Scientist: The chemical problem here is a mixed surface. The site lies mostly on strands of the target, where greasy side chains, a tryptophan among them, sit beside acidic and basic ones. A binder has to cover the greasy part without stranding the charges. The target is the small ribosomal subunit protein bS6, from Candidate phyla bacteria, and the binder is a nanobody.

Target: MSYELMLILKPLLPEDLKSKVLKKIENHLKNSKGKIDSQDVWGKRHLAYPIKKHDEGYYVVYQISIPSESATGFQHELKLMGDVLRYVLIRDENNKGINVGEHKQEKSRRL
Starting nanobody: EVKLVESGGGLVQPGGSLRLSCAASGSISSFTSIGWYRQTPGKQRDLVADIYGEGMLSYGDSVKGRFTISRDNTKNTVYLQMNSLKPEDTAVYYCYGRKGLRNKYWGQGTQVTVSS

Predicted complex (target, then binder):
Amino acid sequence: MSYELMLILKPLLPEDLKSKVLKKIENHLKNSKGKIDSQDVWGKRHLAYPIKKHDEGYYVVYQISIPSESATGFQHELKLMGDVLRYVLIRDENNKGINVGEHKQEKSRRL
Amino acid sequence: EVKLVESGGGLVQPGGSLRLSCAASGSISSFTSIGWYRQTPGKQRDLVADIYGEGMLSYGDSVKGRFTISRDNTKNTVYLQMNSLKPEDTAVYYCYGRKGLRNKYWGQGTQVTVSS
Repeated sequence: MSYELMLILKPLLPEDLKSKVLKKIENHLKNSKGKIDSQDVWGKRHLAYPIKKHDEGYYVVYQISIPSESATGFQHELKLMGDVLRYVLIRDENNKGINVGEHKQEKSRRL
Repeated sequence: EVKLVESGGGLVQPGGSLRLSCAASGSISSFTSIGWYRQTPGKQRDLVADIYGEGMLSYGDSVKGRFTISRDNTKNTVYLQMNSLKPEDTAVYYCYGRKGLRNKYWGQGTQVTVSS
């Protein structure tokens, strides 16, 4: 199943910590039997309203493939990562993006 | 197929305001991303403002605090309110949308000129 994963990380992470965070996310994906199809670094953007008191976020967008039954566990791992301010997971369904999960004030209910 | 049509561009004095509209021929609530980019001659298109997913807003560095993006799903229209305009905001403004993961749409562009 193909998805778009948008990540918003804390904006002022040093490069080595940022790489470590992204590597950890990629490892969680592999452990969920997924793979990365592409990565697009959008970089720092200003947020219209703060997320966890940050006015900016560092955006990274992945196109990923993951078994649908594994998506809940993967999202659970993302929710535990403190340097991830927000994520949005959107499933491709006949060229329509369907939001299947995001990091708000929700527990692991996505799937 | 979705078509995006910009309107509202024009000539305005520095410090002035302008509101751009982007009318879509189909529902915009299903867009993964919809927003505005701008381009000056000889340069690449730069992000101005974006609405992602269910309504996450973001802005380029040079326009934050002066520009506001919004949408009206019942009118299938996206707006860009531009305040405190500066000469460096002079550009062609493009409406951009992405429906699903890979279907990308660009409008024809509308010229904004900030000059005394």

Colleague: Numbering runs sequentially along each chain. Structures and outcomes here are all computed, so any effect on binding, however plausible, is a prediction and not a measurement. The starting design is the first incumbent, and each candidate is compared with the incumbent of the moment.

Scientist: Begin with Tyr59→Leu, in CDR2. The binder's Tyr59 makes a backbone-to-backbone hydrogen bond with the target's His46. What does the change do?

Colleague: It comes out behind in the prediction, so Tyr59 stays. The model no longer places this residue with confidence. Leucine is smaller and not aromatic, which may leave this edge less well covered.

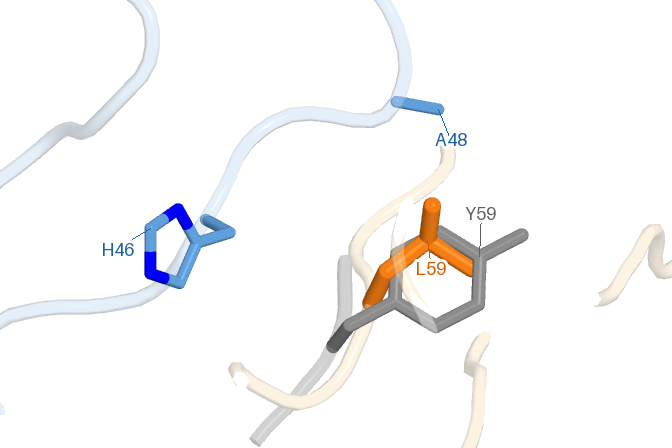
Close-up of Tyr59→Leu, with the old side chain gray, the new one orange and the target's His46 and Ala48 blue. Dashes in these pictures mark polar contacts in a single prediction; a bond that most other predictions lack is treated as absent in the text.

Scientist: Next is Tyr52→Met, also in CDR2. Tyr52 hydrogen-bonds to the target's Glu4 and packs against Glu4, Met6, Trp42, Val88 and Ile90.

Colleague: The candidate is far less likely to bind, by the model, and the incumbent is unchanged. No reliable placement of Met52 emerges. Methionine is greasy but has neither a hydroxyl nor an aromatic ring, so it probably cannot serve Glu4 and the greasy patch together.

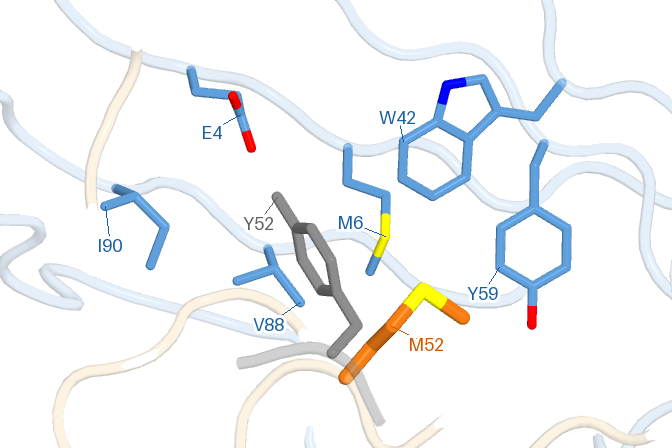
Close-up of Tyr52→Met beside the target's Glu4, Met6, Trp42, Tyr59, Val88 and Ile90.

Scientist: Back to the binder's position 59 with Tyr59→Gln. The tyrosine's listed contact is still the backbone pairing with the target's His46.

Colleague: By the score it is inferior, and tyrosine is kept. The backbone pairing survives, but the binder's Asp61 loses its hydrogen bond and packing with His46. The side chain therefore seems to matter too, perhaps because glutamine lacks the aromatic ring.

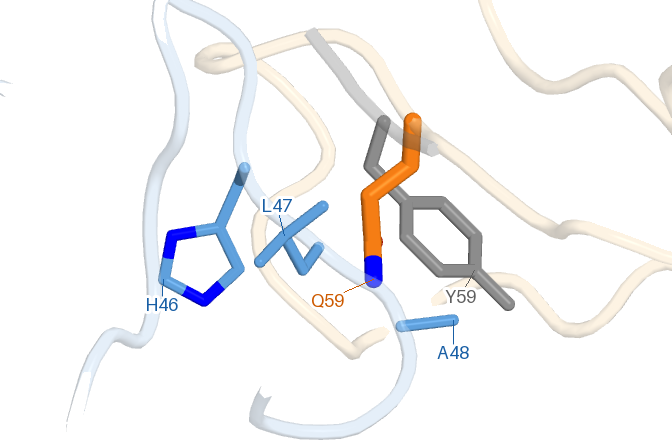
Close-up of Tyr59→Gln near the target's His46, Leu47 and Ala48.

Scientist: Now three changes at once: Ser58→Asp, Leu101→Lys and Asn103→Lys. Ser58 hydrogen-bonds to and packs on the target's Arg45. Leu101, in CDR3, packs on Tyr3, Glu4 and Asp92, while Asn103 only grazes Asn95.

Colleague: The set is predicted to be severely damaging, and none of it is carried forward. None of the three new residues is placed confidently. The trial cannot say which change is to blame, and the contacts offer no explanation.

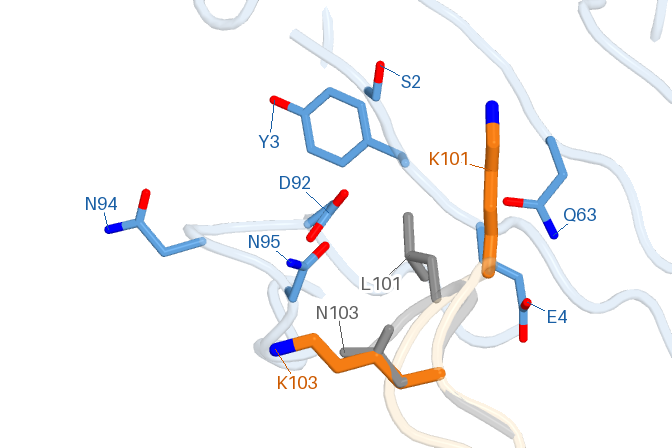
Close-up of Leu101→Lys and Asn103→Lys, laid onto the earlier design's pose, near the target's Ser2, Tyr3, Glu4, Gln63, Asp92, Asn94 and Asn95.

Scientist: Met56→Ile, in CDR2. The methionine packs on the target's Met6, Ile8 and Arg86.

Colleague: This one comes out ahead in the prediction, and Ile56 joins the incumbent. Yet the isoleucine packs only on Arg86, so the contact list does not explain the gain. What can be said is that the position stays greasy.

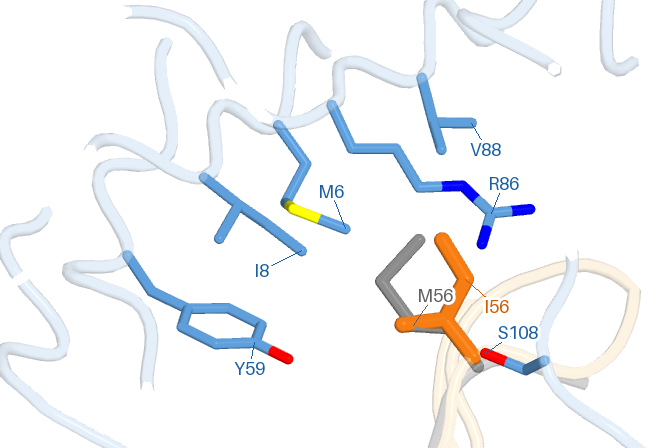
Close-up of Met56→Ile near the target's Met6, Ile8, Tyr59, Arg86, Val88 and Ser108.

Scientist: On the incumbent with Ile56, take Tyr52→Trp, Tyr59→Lys and Arg98→Leu together. Tyr52 holds the target's Glu4 by a hydrogen bond and packs on Met6, Trp42, Val88 and Ile90. Tyr59 pairs with His46 through the backbone and packs on Ala48. Arg98, in CDR3, forms a salt bridge with Glu4.

Colleague: The modelled interface deteriorates badly, and the incumbent stands. All three replacements lack a trustworthy placement. Leucine cannot form the salt bridge to Glu4, which may contribute, but the trial does not separate the three changes.

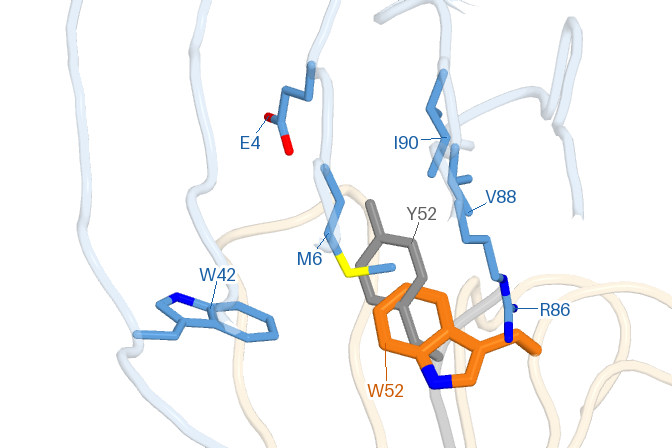
Close-up of Tyr52→Trp near the target's Glu4, Met6, Trp42, Arg86, Val88 and Ile90.

Scientist: Then Tyr52→Leu alone, replacing the same hydrogen bond to Glu4 and the same packing on the target's greasy residues.

Colleague: It falls far behind in the prediction, so Tyr52 remains. Leu52 has no dependable position in the model. As with methionine, a greasy side chain without a ring or hydroxyl is a likely weakness.

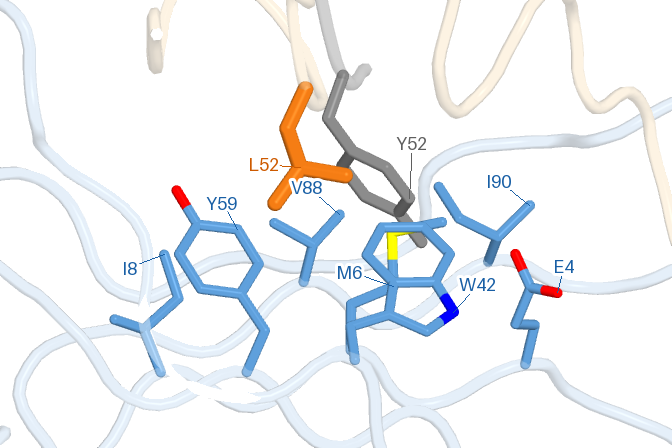
Close-up of Tyr52→Leu near the target's Glu4, Met6, Ile8, Trp42, Tyr59, Val88 and Ile90.

Scientist: What about Tyr52→Trp by itself? It keeps an aromatic side chain where Tyr52 touches the target's Glu4, Met6, Trp42, Val88 and Ile90.

Colleague: By the model, binding is again far less likely, and the change is dropped. Trp52 is not placed with confidence either. Tryptophan is bulkier and has no hydroxyl, so aromatic character alone appears not to be enough.

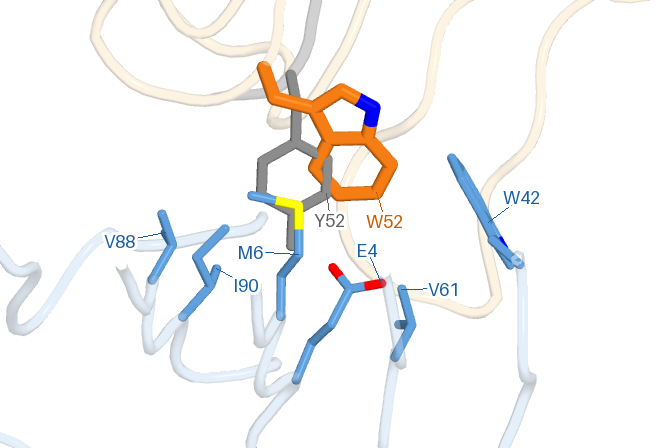
Close-up of Tyr52→Trp as a single change, near the target's Glu4, Met6, Trp42, Val61, Val88 and Ile90.

Scientist: Another set: Tyr52→Val, Ser58→Arg and Tyr59→Gly. The old residues are the tyrosine on Glu4 and the greasy patch, the serine bonded to the target's Arg45, and the tyrosine on His46 and Ala48.

Colleague: The candidate is greatly inferior by the score, and all three old residues stay. Nothing at these positions is modelled with confidence. An arginine facing the target's Arg45 could bring repulsion of like charges, though the result belongs to the set as a whole.

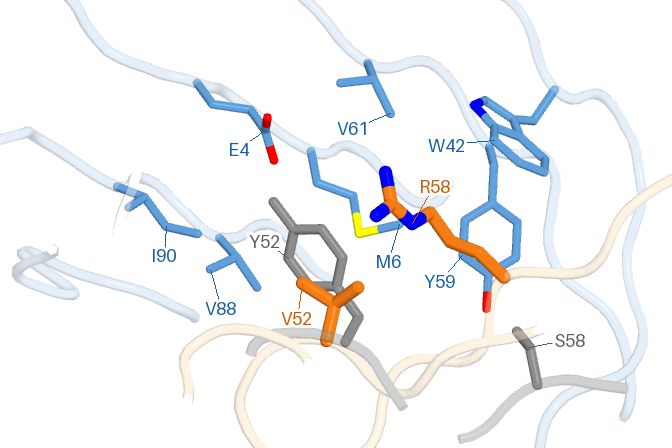
Close-up of Tyr52→Val and Ser58→Arg near the target's Glu4, Met6, Trp42, Tyr59, Val61, Val88 and Ile90.

Scientist: Ser58→Gly strips that position down. The serine hydrogen-bonds to and packs on the target's Arg45.

Colleague: The change is predicted to be damaging, and serine is retained. Gly58 makes only slight contact with the target's His46 and Tyr59. The binder's Tyr37 also loses a hydrogen bond to Arg45, while Ile56 gains packing on Met6. Losing the polar side chain next to Arg45 is the likely cost.

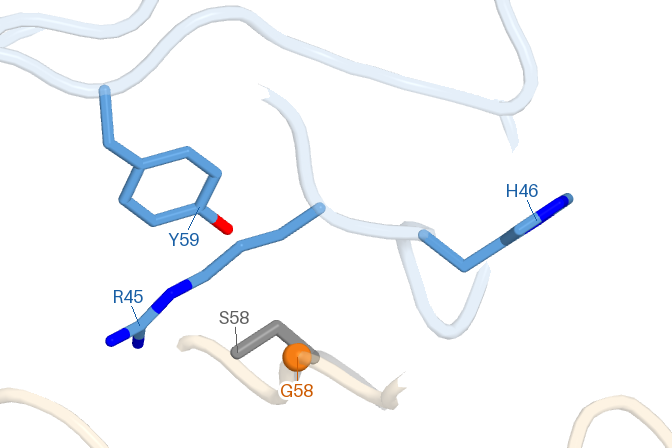
Close-up of Ser58→Gly near the target's Arg45, His46 and Tyr59.

Scientist: Leu101→Gly, in CDR3. In the incumbent, Leu101 packs on the target's Gln63.

Colleague: The model rates this candidate superior, and Gly101 is carried forward. The glycine merely grazes the target's Glu4 and Gln63, so new contacts do not account for the gain. Perhaps a greasy side chain against polar Gln63 was worth little.

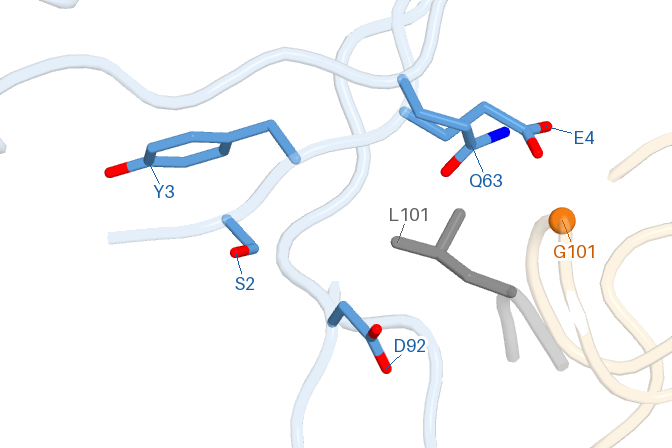
Close-up of Leu101→Gly near the target's Ser2, Tyr3, Glu4, Gln63 and Asp92.

Scientist: With Ile56 and Gly101 in place, consider Thr32→Leu in CDR1. The threonine has only light contact with the target's Glu4 and Ile90.

Colleague: It is predicted to be strongly damaging, and Thr32 stays. Leu32 does gain packing, on the target's Ile90 and Gly97, so added contact is no guarantee of a better score. A larger, greasy side chain close to charged Glu4 may be a poor match.

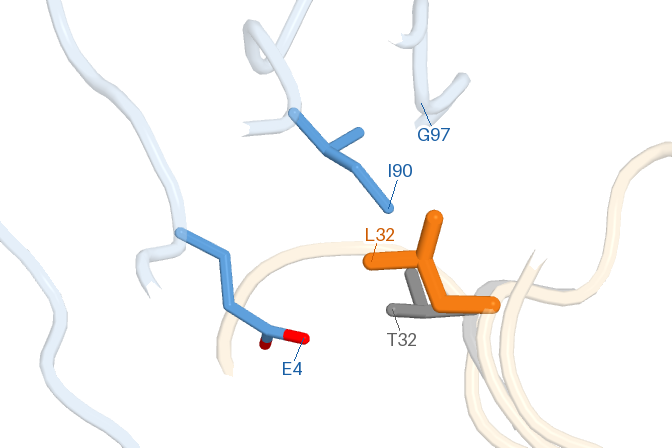
Close-up of Thr32→Leu near the target's Glu4, Ile90 and Gly97.

Scientist: Ser33→Leu, Tyr59→Phe and Gly100→Ser come together. Ser33 lightly touches the target's Trp42, Tyr59 pairs with His46 and packs on Ala48, and Gly100 lightly touches Glu4.

Colleague: The trio lands far behind in the prediction and is not adopted. Phe59 keeps both of the tyrosine's contacts, Leu33 packs on Trp42, and Ser100 packs on Asp92. Thr32 gains contact with Glu4, and Gly101 gains a backbone hydrogen bond to Gln63. Against that, Ser58 loses its hydrogen bond to Arg45, a possible part of the cost. No single change can be blamed.

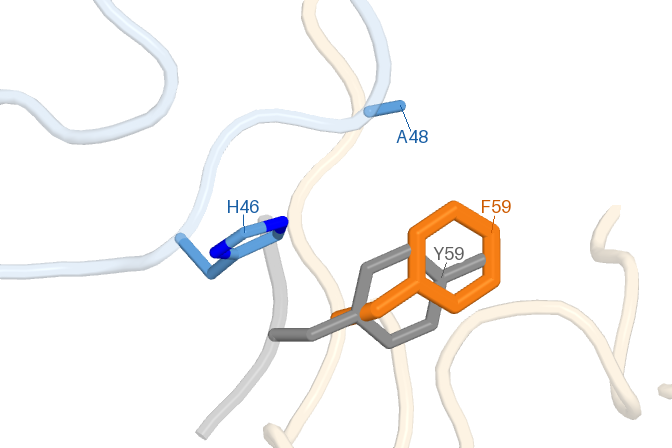
Close-up of Tyr59→Phe near the target's His46 and Ala48.

Scientist: Asp50→Ser, in CDR2. The aspartate forms a salt bridge with the target's Arg45.

Colleague: The modelled interface is much worse, so Asp50 is kept. Ser50 scarcely reaches Arg45. Serine is uncharged and cannot replace the salt bridge, which is the likely reason.

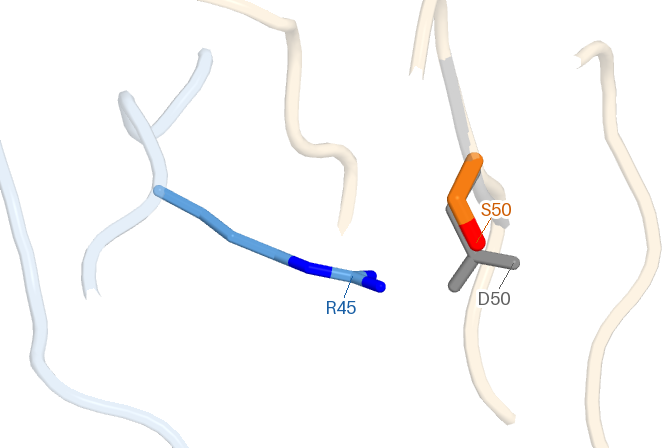
Close-up of Asp50→Ser near the target's Arg45.

Scientist: Tyr52→Phe, Glu54→Gly and Arg98→Tyr form the next candidate. Tyr52 has its hydrogen bond to Glu4 and its greasy packing. Glu54 sits near the target's like-charged Glu102. Arg98 bridges to Glu4 and packs on Trp42.

Colleague: By the model it is far less likely to bind, and the incumbent holds. The whole pose shifts. Phe52 still packs on Met6, Ile8, Trp42 and Tyr59, and Tyr98 still packs on Trp42, but both polar links to Glu4 are gone, as is Ser58's bond to Arg45. Leaving Glu4 unanswered may hurt, though the three changes cannot be separated.

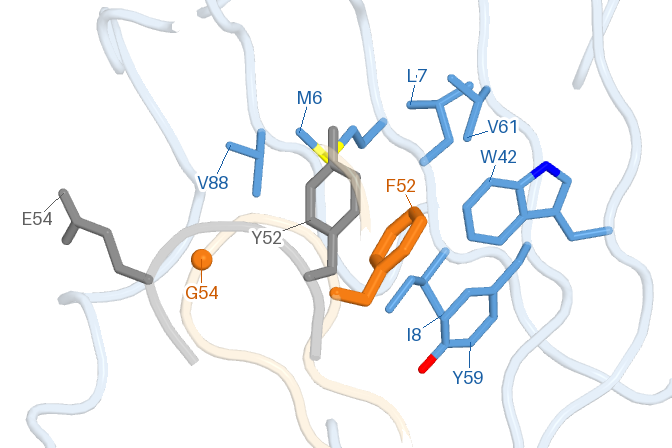
Close-up of Tyr52→Phe and Glu54→Gly near the target's Met6, Leu7, Ile8, Trp42, Tyr59, Val61 and Val88.

Scientist: Tyr52→Ser keeps a hydroxyl but gives up the ring that packs on the target's Met6, Trp42, Val88 and Ile90.

Colleague: A large drop in the prediction, and tyrosine stays. The model gives Ser52 no confident placement. Serine is probably too small and polar to cover the greasy patch.

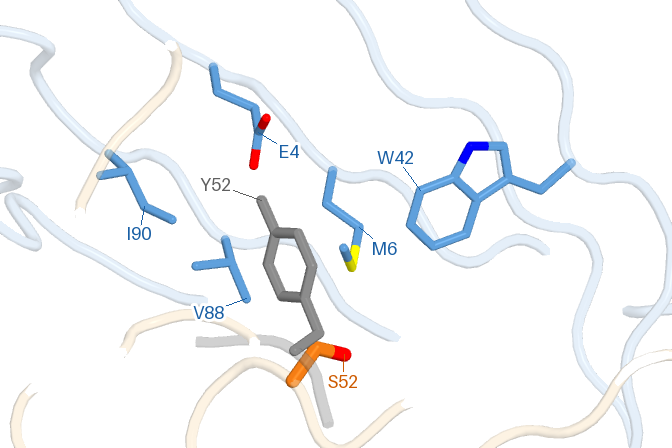
Close-up of Tyr52→Ser near the target's Glu4, Met6, Trp42, Val88 and Ile90.

Scientist: Ser58→Thr is a small step: one extra methyl on a residue that hydrogen-bonds to and packs on the target's Arg45.

Colleague: Small or not, it is far inferior by the score, and Ser58 remains. Thr58 packs on the target's Arg45 and Tyr59 but loses the hydrogen bond. Asp50's salt bridge with Arg45 and Tyr59's packing on Ala48 go too. The added bulk may be poorly tolerated here.

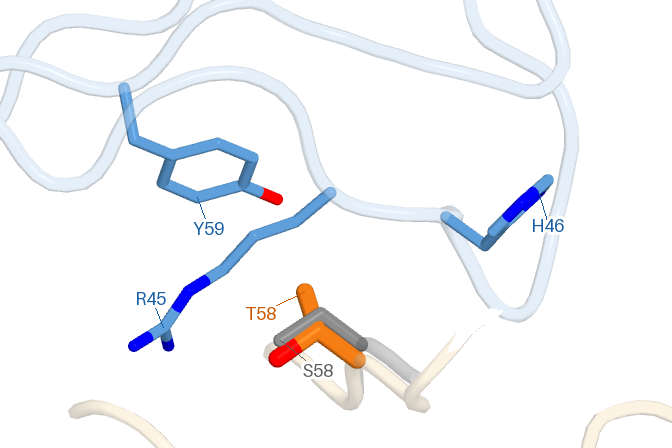
Close-up of Ser58→Thr near the target's Arg45, His46 and Tyr59.

Scientist: Gly53→Val, Leu57→Ile and Lys104→Tyr together. Gly53 and Lys104 have no steady contact with the target. Leu57 pairs with Ala48 through the backbone and packs on it.

Colleague: The set is predicted to be advantageous, and all three changes enter the incumbent. Val53 packs on the target's Ile90, a greasy match that may help. Ile57 keeps both contacts with Ala48, and Tyr104 just touches Trp42. Elsewhere, Gly101 gains a backbone hydrogen bond to Glu4 and Arg102 a salt bridge with Asp40, while Asp50 loses its salt bridge with Arg45. The credit belongs to the set, not to any one member.

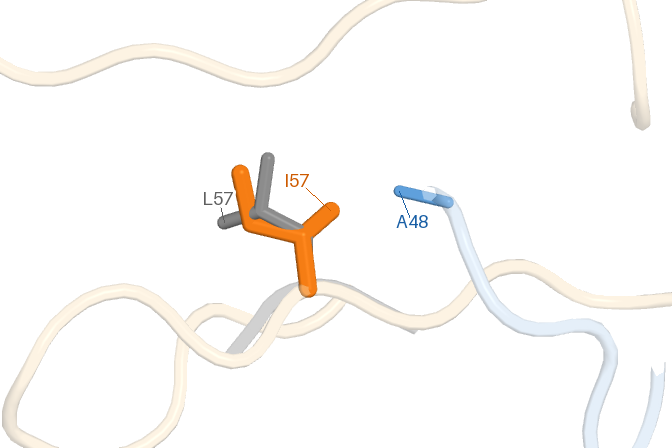
Close-up of Leu57→Ile near the target's Ala48.

Scientist: Which design is best overall, and how does it compare with the start?

Colleague: It is this incumbent, carrying Gly53→Val, Met56→Ile, Leu57→Ile, Leu101→Gly and Lys104→Tyr. It comes out far ahead of the starting design in the prediction, with a confidently modelled interface.

Final nanobody: EVKLVESGGGLVQPGGSLRLSCAASGSISSFTSIGWYRQTPGKQRDLVADIYVEGIISYGDSVKGRFTISRDNTKNTVYLQMNSLKPEDTAVYYCYGRKGGRNYYWGQGTQVTVSS

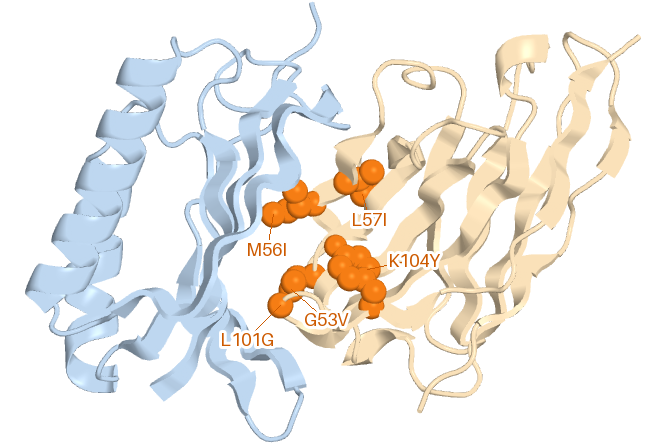
The whole final complex, with the target pale blue, the binder pale orange and the side chains that differ from the start as orange spheres.

Scientist: So what does this target want from a binder?

Colleague: The predictions favor a tyrosine at binder position 52 above all. It joins a hydrogen bond to the target's Glu4 with packing on Met6, Trp42, Val88 and Ile90. Met, Leu, Trp and Ser each fall far behind alone, and Val and Phe do so within sets. Position 59 also favors tyrosine, against His46 and Ala48: Leu and Gln lose alone, while Lys, Gly and Phe were tried only in sets.

Facing Arg45, position 58 favors a small, polar serine. Gly loses, Thr loses heavily, and Asp and Arg fail in sets. Asp50 is favored over Ser, though its salt bridge is absent from the final model, so that contact may not be the whole story. Arg98 supplies a positive charge for Glu4, but its replacements were never tested alone.

At position 56 isoleucine is favored over methionine, and at 101 glycine over leucine, in both cases without a clear explanation from the contacts. Val53, Ile57 and Tyr104 are supported only as a group.

Scientist: And what should be avoided?

Colleague: Avoid trading Tyr52 for a side chain that is merely greasy, merely aromatic or merely polar. Avoid extra bulk at position 58 and a greasy leucine at 32. And don't judge a change by added packing alone: Leu32 gains contacts and still falls far behind, while Gly101 has little contact of its own and comes out ahead.